# Fitting a minibinder to a bacterial PIN domain

The binder covers a largely helical surface of its target, a bacterial PIN domain-containing protein. A tryptophan lies at the heart of this patch, surrounded by aliphatic side chains and phenylalanine rings, with polar and charged groups along the margins.

Target sequence: MRYLLDTHAILWWRQDDPRLPHRIDALLQSTENEILFSQVSLWEIAIKRSLGKLKLEGSLEEFVDGLRNEQGFVMLPLDVSHFTRLETLPYHHGDPFDRLLIAQAMEIGAIAVTDDAAWKKYRVKTRW

Starting binder, 64 residues: MSDDFFFEDDESIRIMFREFLKVMKLTSDDGREELFELFFAFMKDFNPDITEEEIKEIFEEFSQ

Structure prediction before any mutation:
Amino acid sequence: MRYLLDTHAILWWRQDDPRLPHRIDALLQSTENEILFSQVSLWEIAIKRSLGKLKLEGSLEEFVDGLRNEQGFVMLPLDVSHFTRLETLPYHHGDPFDRLLIAQAMEIGAIAVTDDAAWKKYRVKTRW
Amino acid sequence: MSDDFFFEDDESIRIMFREFLKVMKLTSDDGREELFELFFAFMKDFNPDITEEEIKEIFEEFSQ
């Protein structure tokens, strides 16, 4: 199965945060699953870190390397097609980063790993 | 993740652009001419009043 992590799921996984359910932890470790994280989430993380609203251990480069090379997660790059889909996306969610993640999940047919109920207002399957 | 994210002033947009460039340099080819297009499209989504001229001004400010 193909999964796209929302930004909180990425952070909680990387930080070994107990707010990440055990069943999601198992899902992310299974070699049968393709786990995606977006450049959009990295951008949001970088912004919040620069504003002092988020602390990372080590550099942003080390954070990305951990996701890609240590965990084997696949980075989903931004593409113009994601913004084309975003233009028609209903305004049920106020967070611009989450809106773009929703558009990406819809574009690639991925299941979203998120506990955010606002995602359920869109035609995207979610797991938590 | 952003439960209080706001684009309230030009300084916030500059911070967003700076971090956009940082992430793109780290994670992708630097030669993508689409960087301006992608950033402008994002900013337009939640601030429809933002102009192409405003974003071009910021983009030029960060260009060497």

The binder's first helix lies across target Trp43 and Ile47 and reaches toward Leu60 and Val64. Its second helix covers target Val80, Phe83 and Pro96, while its N-terminal loop extends to target His8, Lys48 and Phe97.

All structures and effects on binding described here come from computation, not experiment. Each mutant carries substitutions in the binder and is compared with the parent, the best design up to that point.

## 1. Asp4Glu + Phe42Met

This pair is expected to help, and the mutant becomes the parent. In the binder's loop, Glu4 makes a backbone hydrogen bond with target Lys53, where aspartate had no lasting contact. On the second helix, the flexible Met42 keeps target Trp43 and Phe83 but gives up Pro96, Phe97 and Leu100. Binder Asp45 also loses its backbone hydrogen bond to target Tyr91. A better anchored loop or an easier fit beside the tryptophan may outweigh these losses.

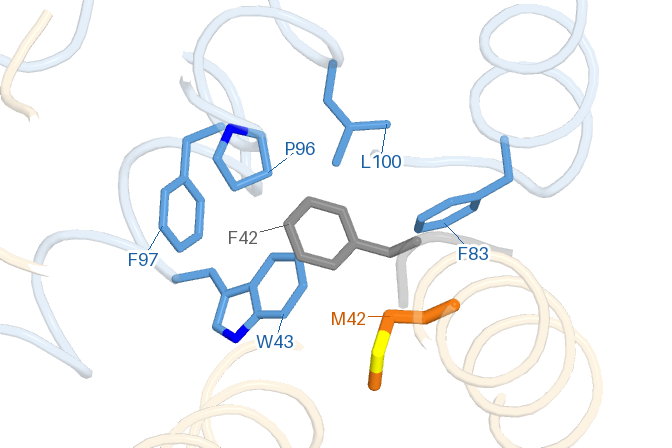
Phe42Met, with the old side chain in gray, the new one in orange, and target Trp43, Phe83, Pro96, Phe97 and Leu100 in blue. Here and below, any dashes link polar atoms that lie close in one sampled model; some don't hold up in repeat predictions, and the text doesn't count them.

## 2. Met1Phe + Leu38Met

The mutant is a poorer predicted binder and is set aside. At the binder's N terminus, Phe1 retains target His8, adds a backbone hydrogen bond to it, and reaches Leu11, Glu44 and Lys48. On the second helix, Met38 meets the same target residues as leucine: Leu78, Asp79, Val80 and Phe83. Binder Ser28 also gains a hydrogen bond to target Gln39, so the contacts do not explain the decline.

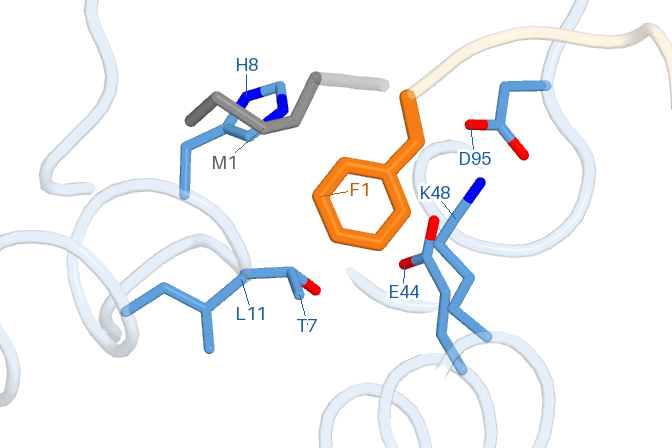
Met1Phe near target His8, Leu11, Glu44 and Lys48, with the old binder laid onto the new pose.

## 3. Phe6Tyr + Asp45Glu

Predicted binding is essentially unchanged, and the parent stays. Tyr6 in the binder's loop only grazes target Lys53, while the longer Glu45 on the second helix adds target Leu86 to its contact with Phe83. Both substitutions are conservative and peripheral, which may be why they make little difference together.

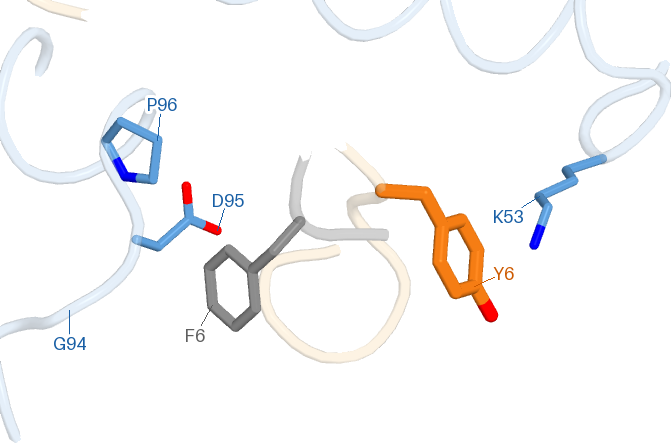
Phe6Tyr with target Lys53, Gly94, Asp95 and Pro96.

## 4. Phe5Asn + Arg18Asn

These substitutions are expected to hurt. In the parent, loop residue Phe5 rests against target Ile47, Lys48 and Phe97, and Arg18 on the first helix hydrogen-bonds to target Ser50. Neither asparagine holds a contact, although binder Phe6 moves onto target Ile47. A short amide probably replaces neither the ring's nonpolar surface nor the arginine's reach.

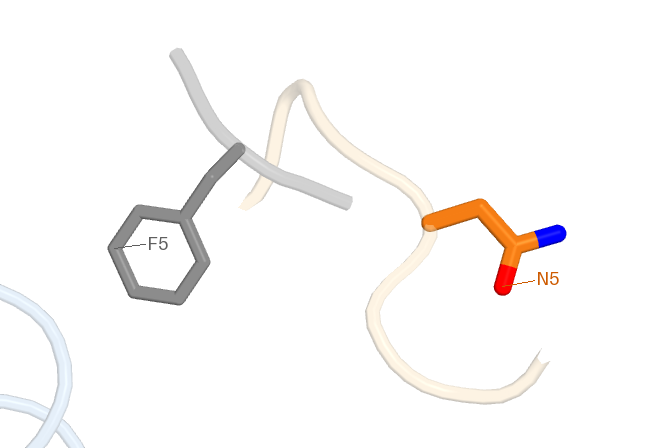
Phe5Asn, with the old binder laid onto the new pose and no target residue near enough to draw.

## 5. Phe6Tyr + Glu19Ala

The result is a poorer predicted binder than the parent. Tyr6 finds no steady partner. On the first helix, Ala19 still touches target Ala46 and Ile47 but falls short of Ser50, while binder Lys22 picks up target Leu60. Losing the serine contact is a plausible cost, though the alanine is not tested alone.

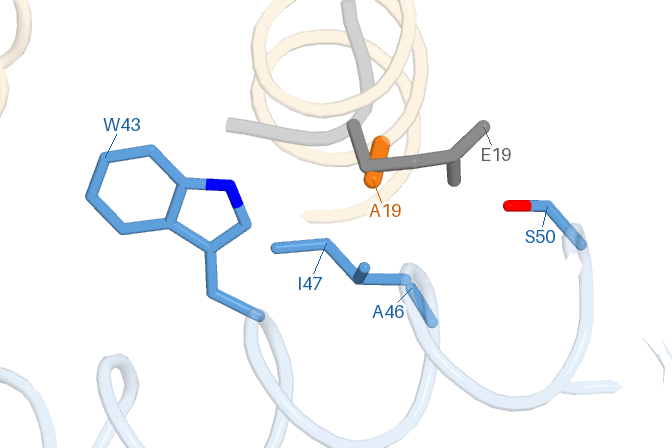
Glu19Ala beside target Trp43, Ala46, Ile47 and Ser50.

## 6. Phe20Ile + Met42Phe

This combination is expected to hurt, so Phe20 and Met42 remain. Ile20 on the first helix keeps target Trp43 but trades Leu78 for Ile47, and the restored Phe42 touches only target Trp43 and Phe83. Nearby, binder Met16 loses its backbone hydrogen bond to target Trp43, and binder Met24 and Leu38 leave target Gln39 and Val80, respectively. Reshaping both sides of the tryptophan seems to unsettle the surrounding packing.

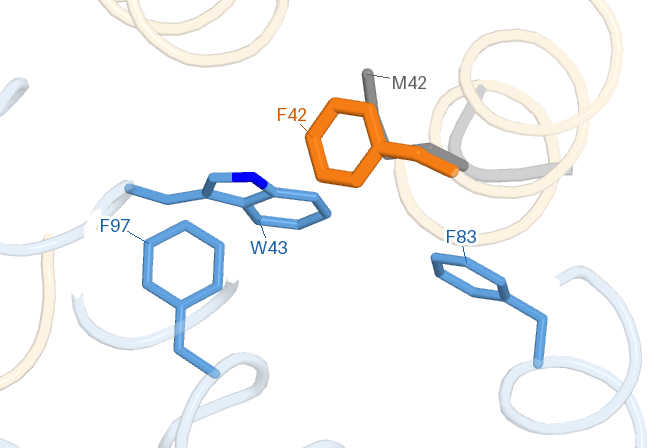
Met42Phe among target Trp43, Phe83 and Phe97.

## 7. Glu4Gln + Phe20Leu

Together these give a poorer predicted binder. Gln4 lacks the backbone hydrogen bond to target Lys53. Leu20 holds target Trp43 but no longer reaches Leu78, and binder Leu38 slips off target Val80. As with isoleucine, a smaller aliphatic group at position 20 may be unable to span what the ring covers.

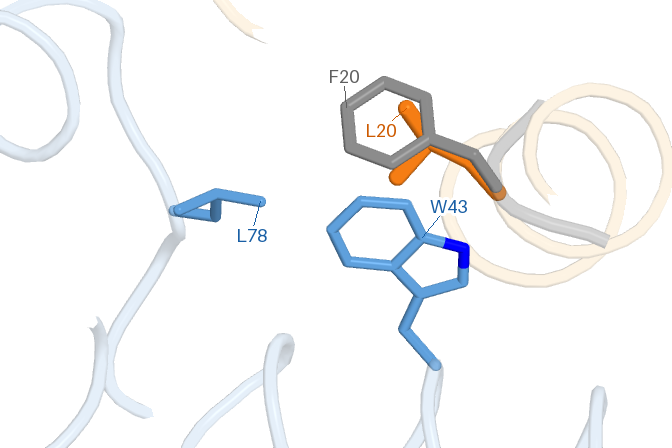
Phe20Leu next to target Trp43 and Leu78.

## 8. Glu4Gln + Leu26Val

No real change in binding is expected, and the parent is retained. Gln4 again loses target Lys53 and merely brushes the target's Gly94 to Pro96 stretch. Near the end of the first helix, Val26 keeps target Leu60 and Glu61 and adds Val64, while binder Lys22 gains target Leu60. Either these gains offset the lost hydrogen bond, or that bond matters little.

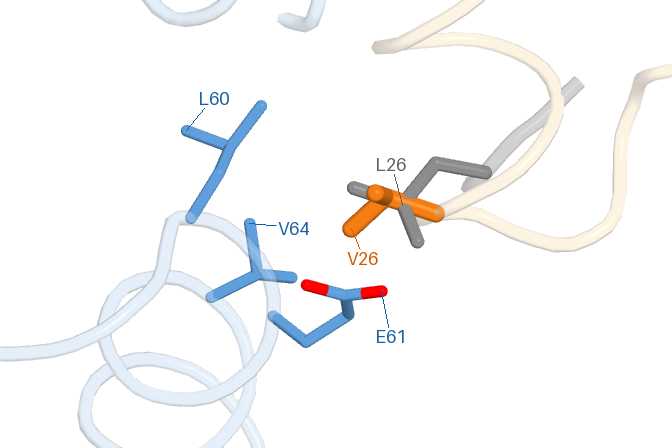
Leu26Val facing target Leu60, Glu61 and Val64.

## 9. Glu19Lys + Leu38Asp

This pair is expected to hurt badly. The complex cannot be modelled reliably, so only the parent's contacts offer clues. Lys19 reverses a charge beside target Ala46, Ile47 and Ser50. Asp38 puts a carboxylate where leucine met a mostly nonpolar target patch that also includes the acidic Asp79. Either change could be disruptive.

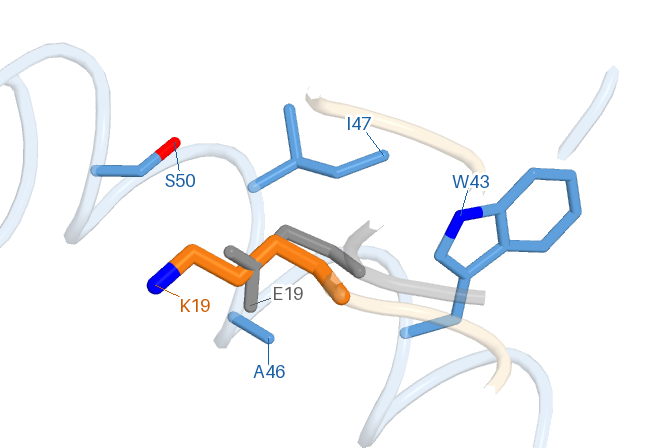
Glu19Lys with target Trp43, Ala46, Ile47 and Ser50.

## 10. Val23Tyr + Thr27Ser

The mutant is a far poorer predicted binder, and its placement on the target is uncertain. In the parent's first helix, Val23 fits against target Leu42 and Trp43, where a tyrosine ring probably lacks room. Binder Thr27 hydrogen-bonds to target Gln39 and touches Val64 and Met75. Serine keeps the hydroxyl but removes the methyl group that suits those nonpolar neighbours.

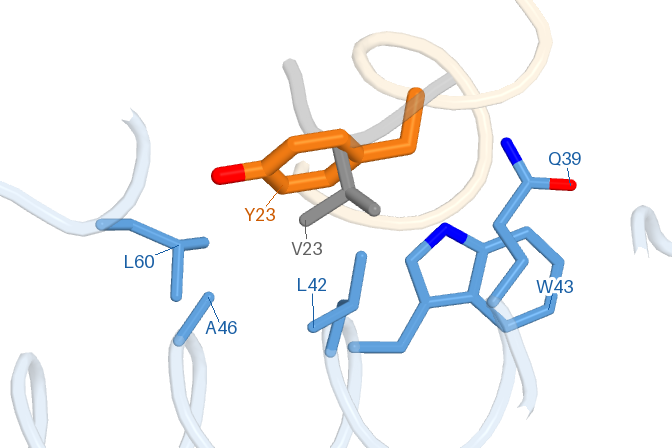
Val23Tyr amid target Gln39, Leu42, Trp43, Ala46 and Leu60.

## 11. Leu38Asp + Met42Tyr

These second-helix substitutions are expected to hurt severely. Asp38 retains only target Phe83, losing Leu78, Asp79 and Val80. Tyr42 looks productive: it keeps target Trp43 and Phe83, adds Pro96 and Leu100, and hydrogen-bonds to the backbone of Pro96 and Phe97. Both mutants containing Asp38 fare very poorly, which suggests, without proving, that a charge here costs more than such gains repay.

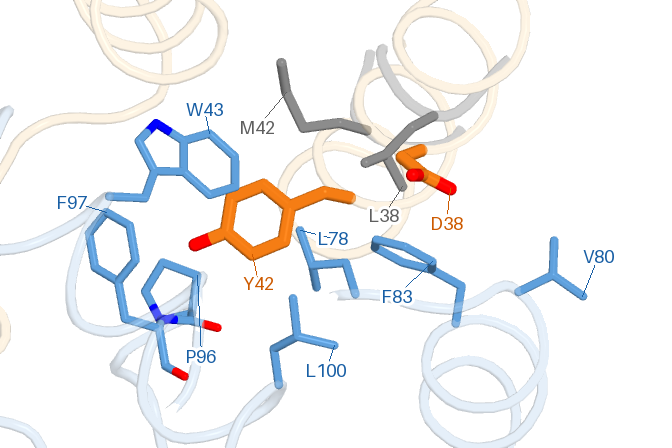
Met42Tyr and Leu38Asp with target Trp43, Leu78, Val80, Phe83, Pro96, Phe97 and Leu100.

## 12. Leu26Val + Ser28Thr

Here the parent remains the better predicted binder. Val26 touches target Glu61 and Val64 but this time loses Leu60. In the loop after the first helix, Thr28 skims target Gln39 much as serine did. Because Val26 also appears in the neutral mutant 8, its effect may depend on the accompanying substitution, or the threonine may carry a cost that the contacts do not show.

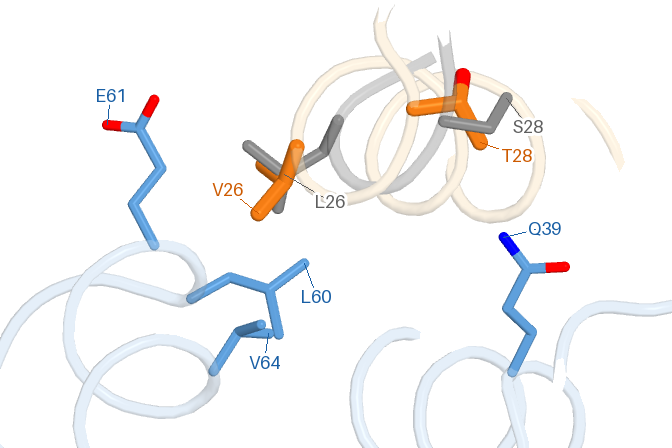
Leu26Val and Ser28Thr near target Gln39, Leu60, Glu61 and Val64.

## 13. Glu19Leu + Leu26Glu

A much poorer predicted binder results, with no dependable model of the complex. Leu19 removes the polar group beside target Ser50. Glu26 brings a negative charge to a position that rested on target Leu60 and Glu61, so repulsion and lost nonpolar packing are both plausible.

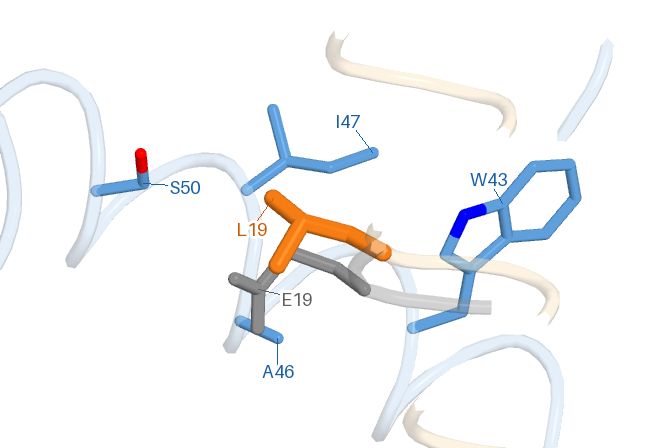
Glu19Leu alongside target Trp43, Ala46, Ile47 and Ser50.

## 14. Glu4Asp + Val23Thr

These substitutions are expected to hurt greatly. Returning to Asp4 removes the backbone hydrogen bond to target Lys53. Thr23 still meets target Leu42 and Trp43, while binder Leu38 loses target Leu78. Threonine has nearly the shape of valine, so the penalty may lie in burying a hydroxyl against nonpolar groups, although the loop change could contribute.

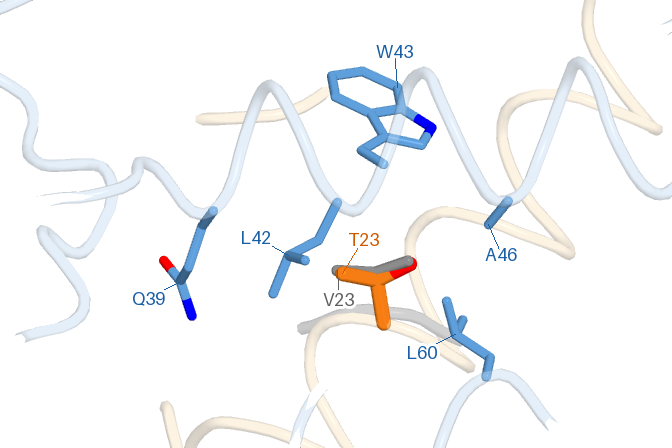
Val23Thr with target Gln39, Leu42, Trp43, Ala46 and Leu60.

## 15. Phe5Ile + Lys22Glu

This mutant is a better predicted binder and becomes the parent. Ile5 preserves the loop's contacts with target Ile47, Lys48 and Phe97, so these do not require a ring. On the first helix, Glu22 has no steady target partner, and neither did lysine. Nearby, binder Glu19 goes from simply touching target Ser50 to hydrogen-bonding with it. That bond, the isoleucine's fit or the altered charge could account for the gain.

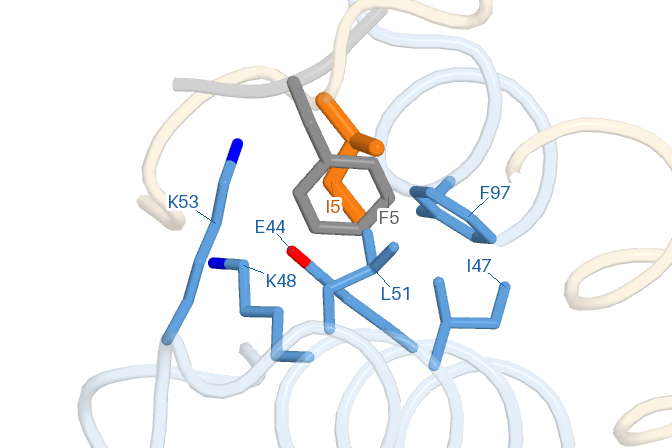
Phe5Ile among target Glu44, Ile47, Lys48, Leu51, Lys53 and Phe97.

## 16. Phe6Tyr + Leu38Met

Against the new parent, this pair is expected to hurt. Tyr6 makes no lasting contact, and Met38 keeps leucine's partners. Elsewhere, the second helix gains contacts with target Trp43, Pro96 and Phe97, but binder Met1 and Ile15 lose their packing against target His8 and Ile47, and binder Glu19 loses its hydrogen bond to target Ser50. The binder may be shifting toward its second helix at the expense of the first.

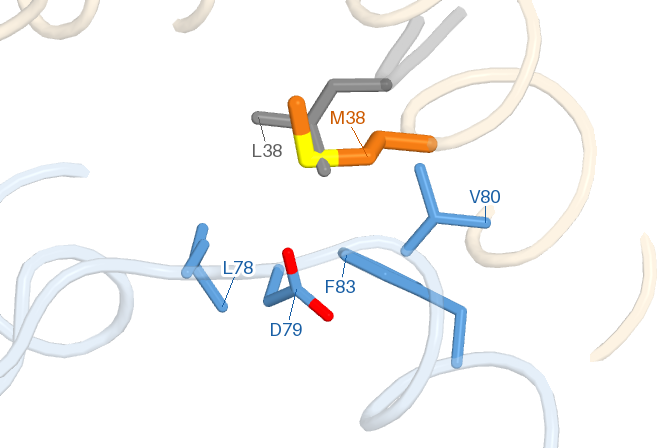
Leu38Met against target Leu78, Asp79, Val80 and Phe83.

## 17. Met1Ala + Ala41Glu

The mutant is a poorer predicted binder and is not kept. Ala1 gives up target His8 for a backbone hydrogen bond to Asp98. On the second helix, Glu41 keeps target Phe83, loses Val80 and sits close to Glu87, where like charges probably repel. The hydrogen bond from binder Glu19 to target Ser50 also disappears, as does the contact of binder Phe20 with target Leu78.

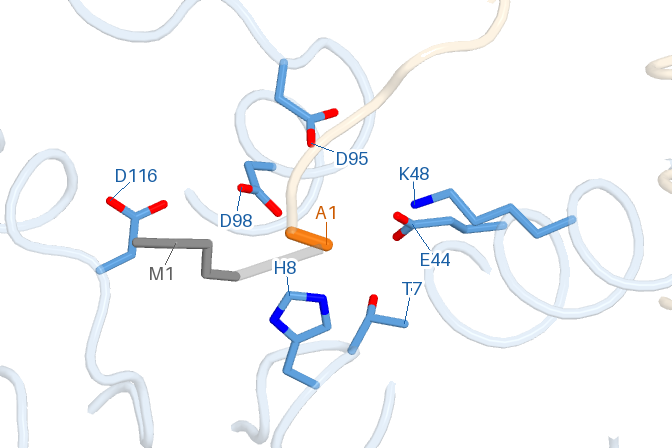
Met1Ala near target Thr7, His8, Glu44, Lys48, Asp95, Asp98 and Asp116.

## The best design and what the target wants

Mutant 15 is the best design overall. It carries Asp4Glu + Phe5Ile + Lys22Glu + Phe42Met and is a far better predicted binder than the starting design, with a confidently modelled interface.

Final binder sequence: MSDEIFFEDDESIRIMFREFLEVMKLTSDDGREELFELFFAMMKDFNPDITEEEIKEIFEEFSQ

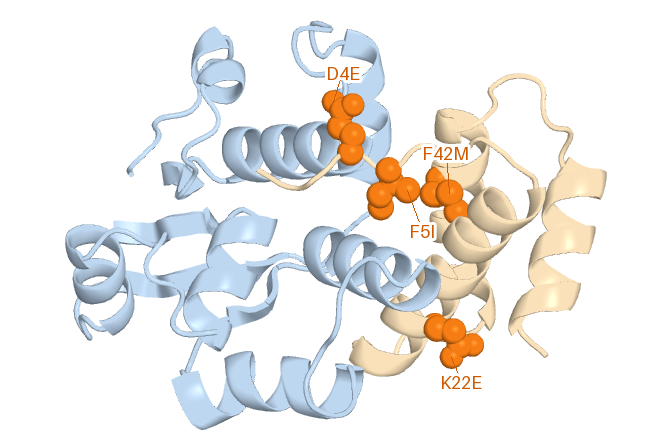
The whole final complex, with the target in pale blue, the binder in pale orange and the side chains that differ from the start as orange spheres.

Since the substitutions come in pairs, preferences at single positions are inferences. The predictions favor a nonpolar core around target Trp43, built from binder Met16, an aromatic Phe20, a small Val23 and a flexible Met42. Against target Val80 and Phe83, they favor leucine at binder position 38 and alanine at 41. At the end of the first helix, an aliphatic residue at 26 suits target Leu60, and binder Thr27 offers both a hydrogen bond to target Gln39 and nonpolar packing.

Toward the other end of the site, the predictions favor a hydrophobic residue such as isoleucine at binder position 5, against target Ile47 and Phe97, and glutamate at 19 to reach target Ser50. Glutamates at binder positions 4 and 22 accompany the gains, though their own contributions are unresolved.

The predictions argue most strongly against acidic side chains at binder positions 26 and 38 and against bulk or polarity at 23. They also disfavor an acid at 41, smaller residues at 20 and methionine at 38. Added contacts elsewhere do not reliably improve predicted binding, so preserving the nonpolar core comes first.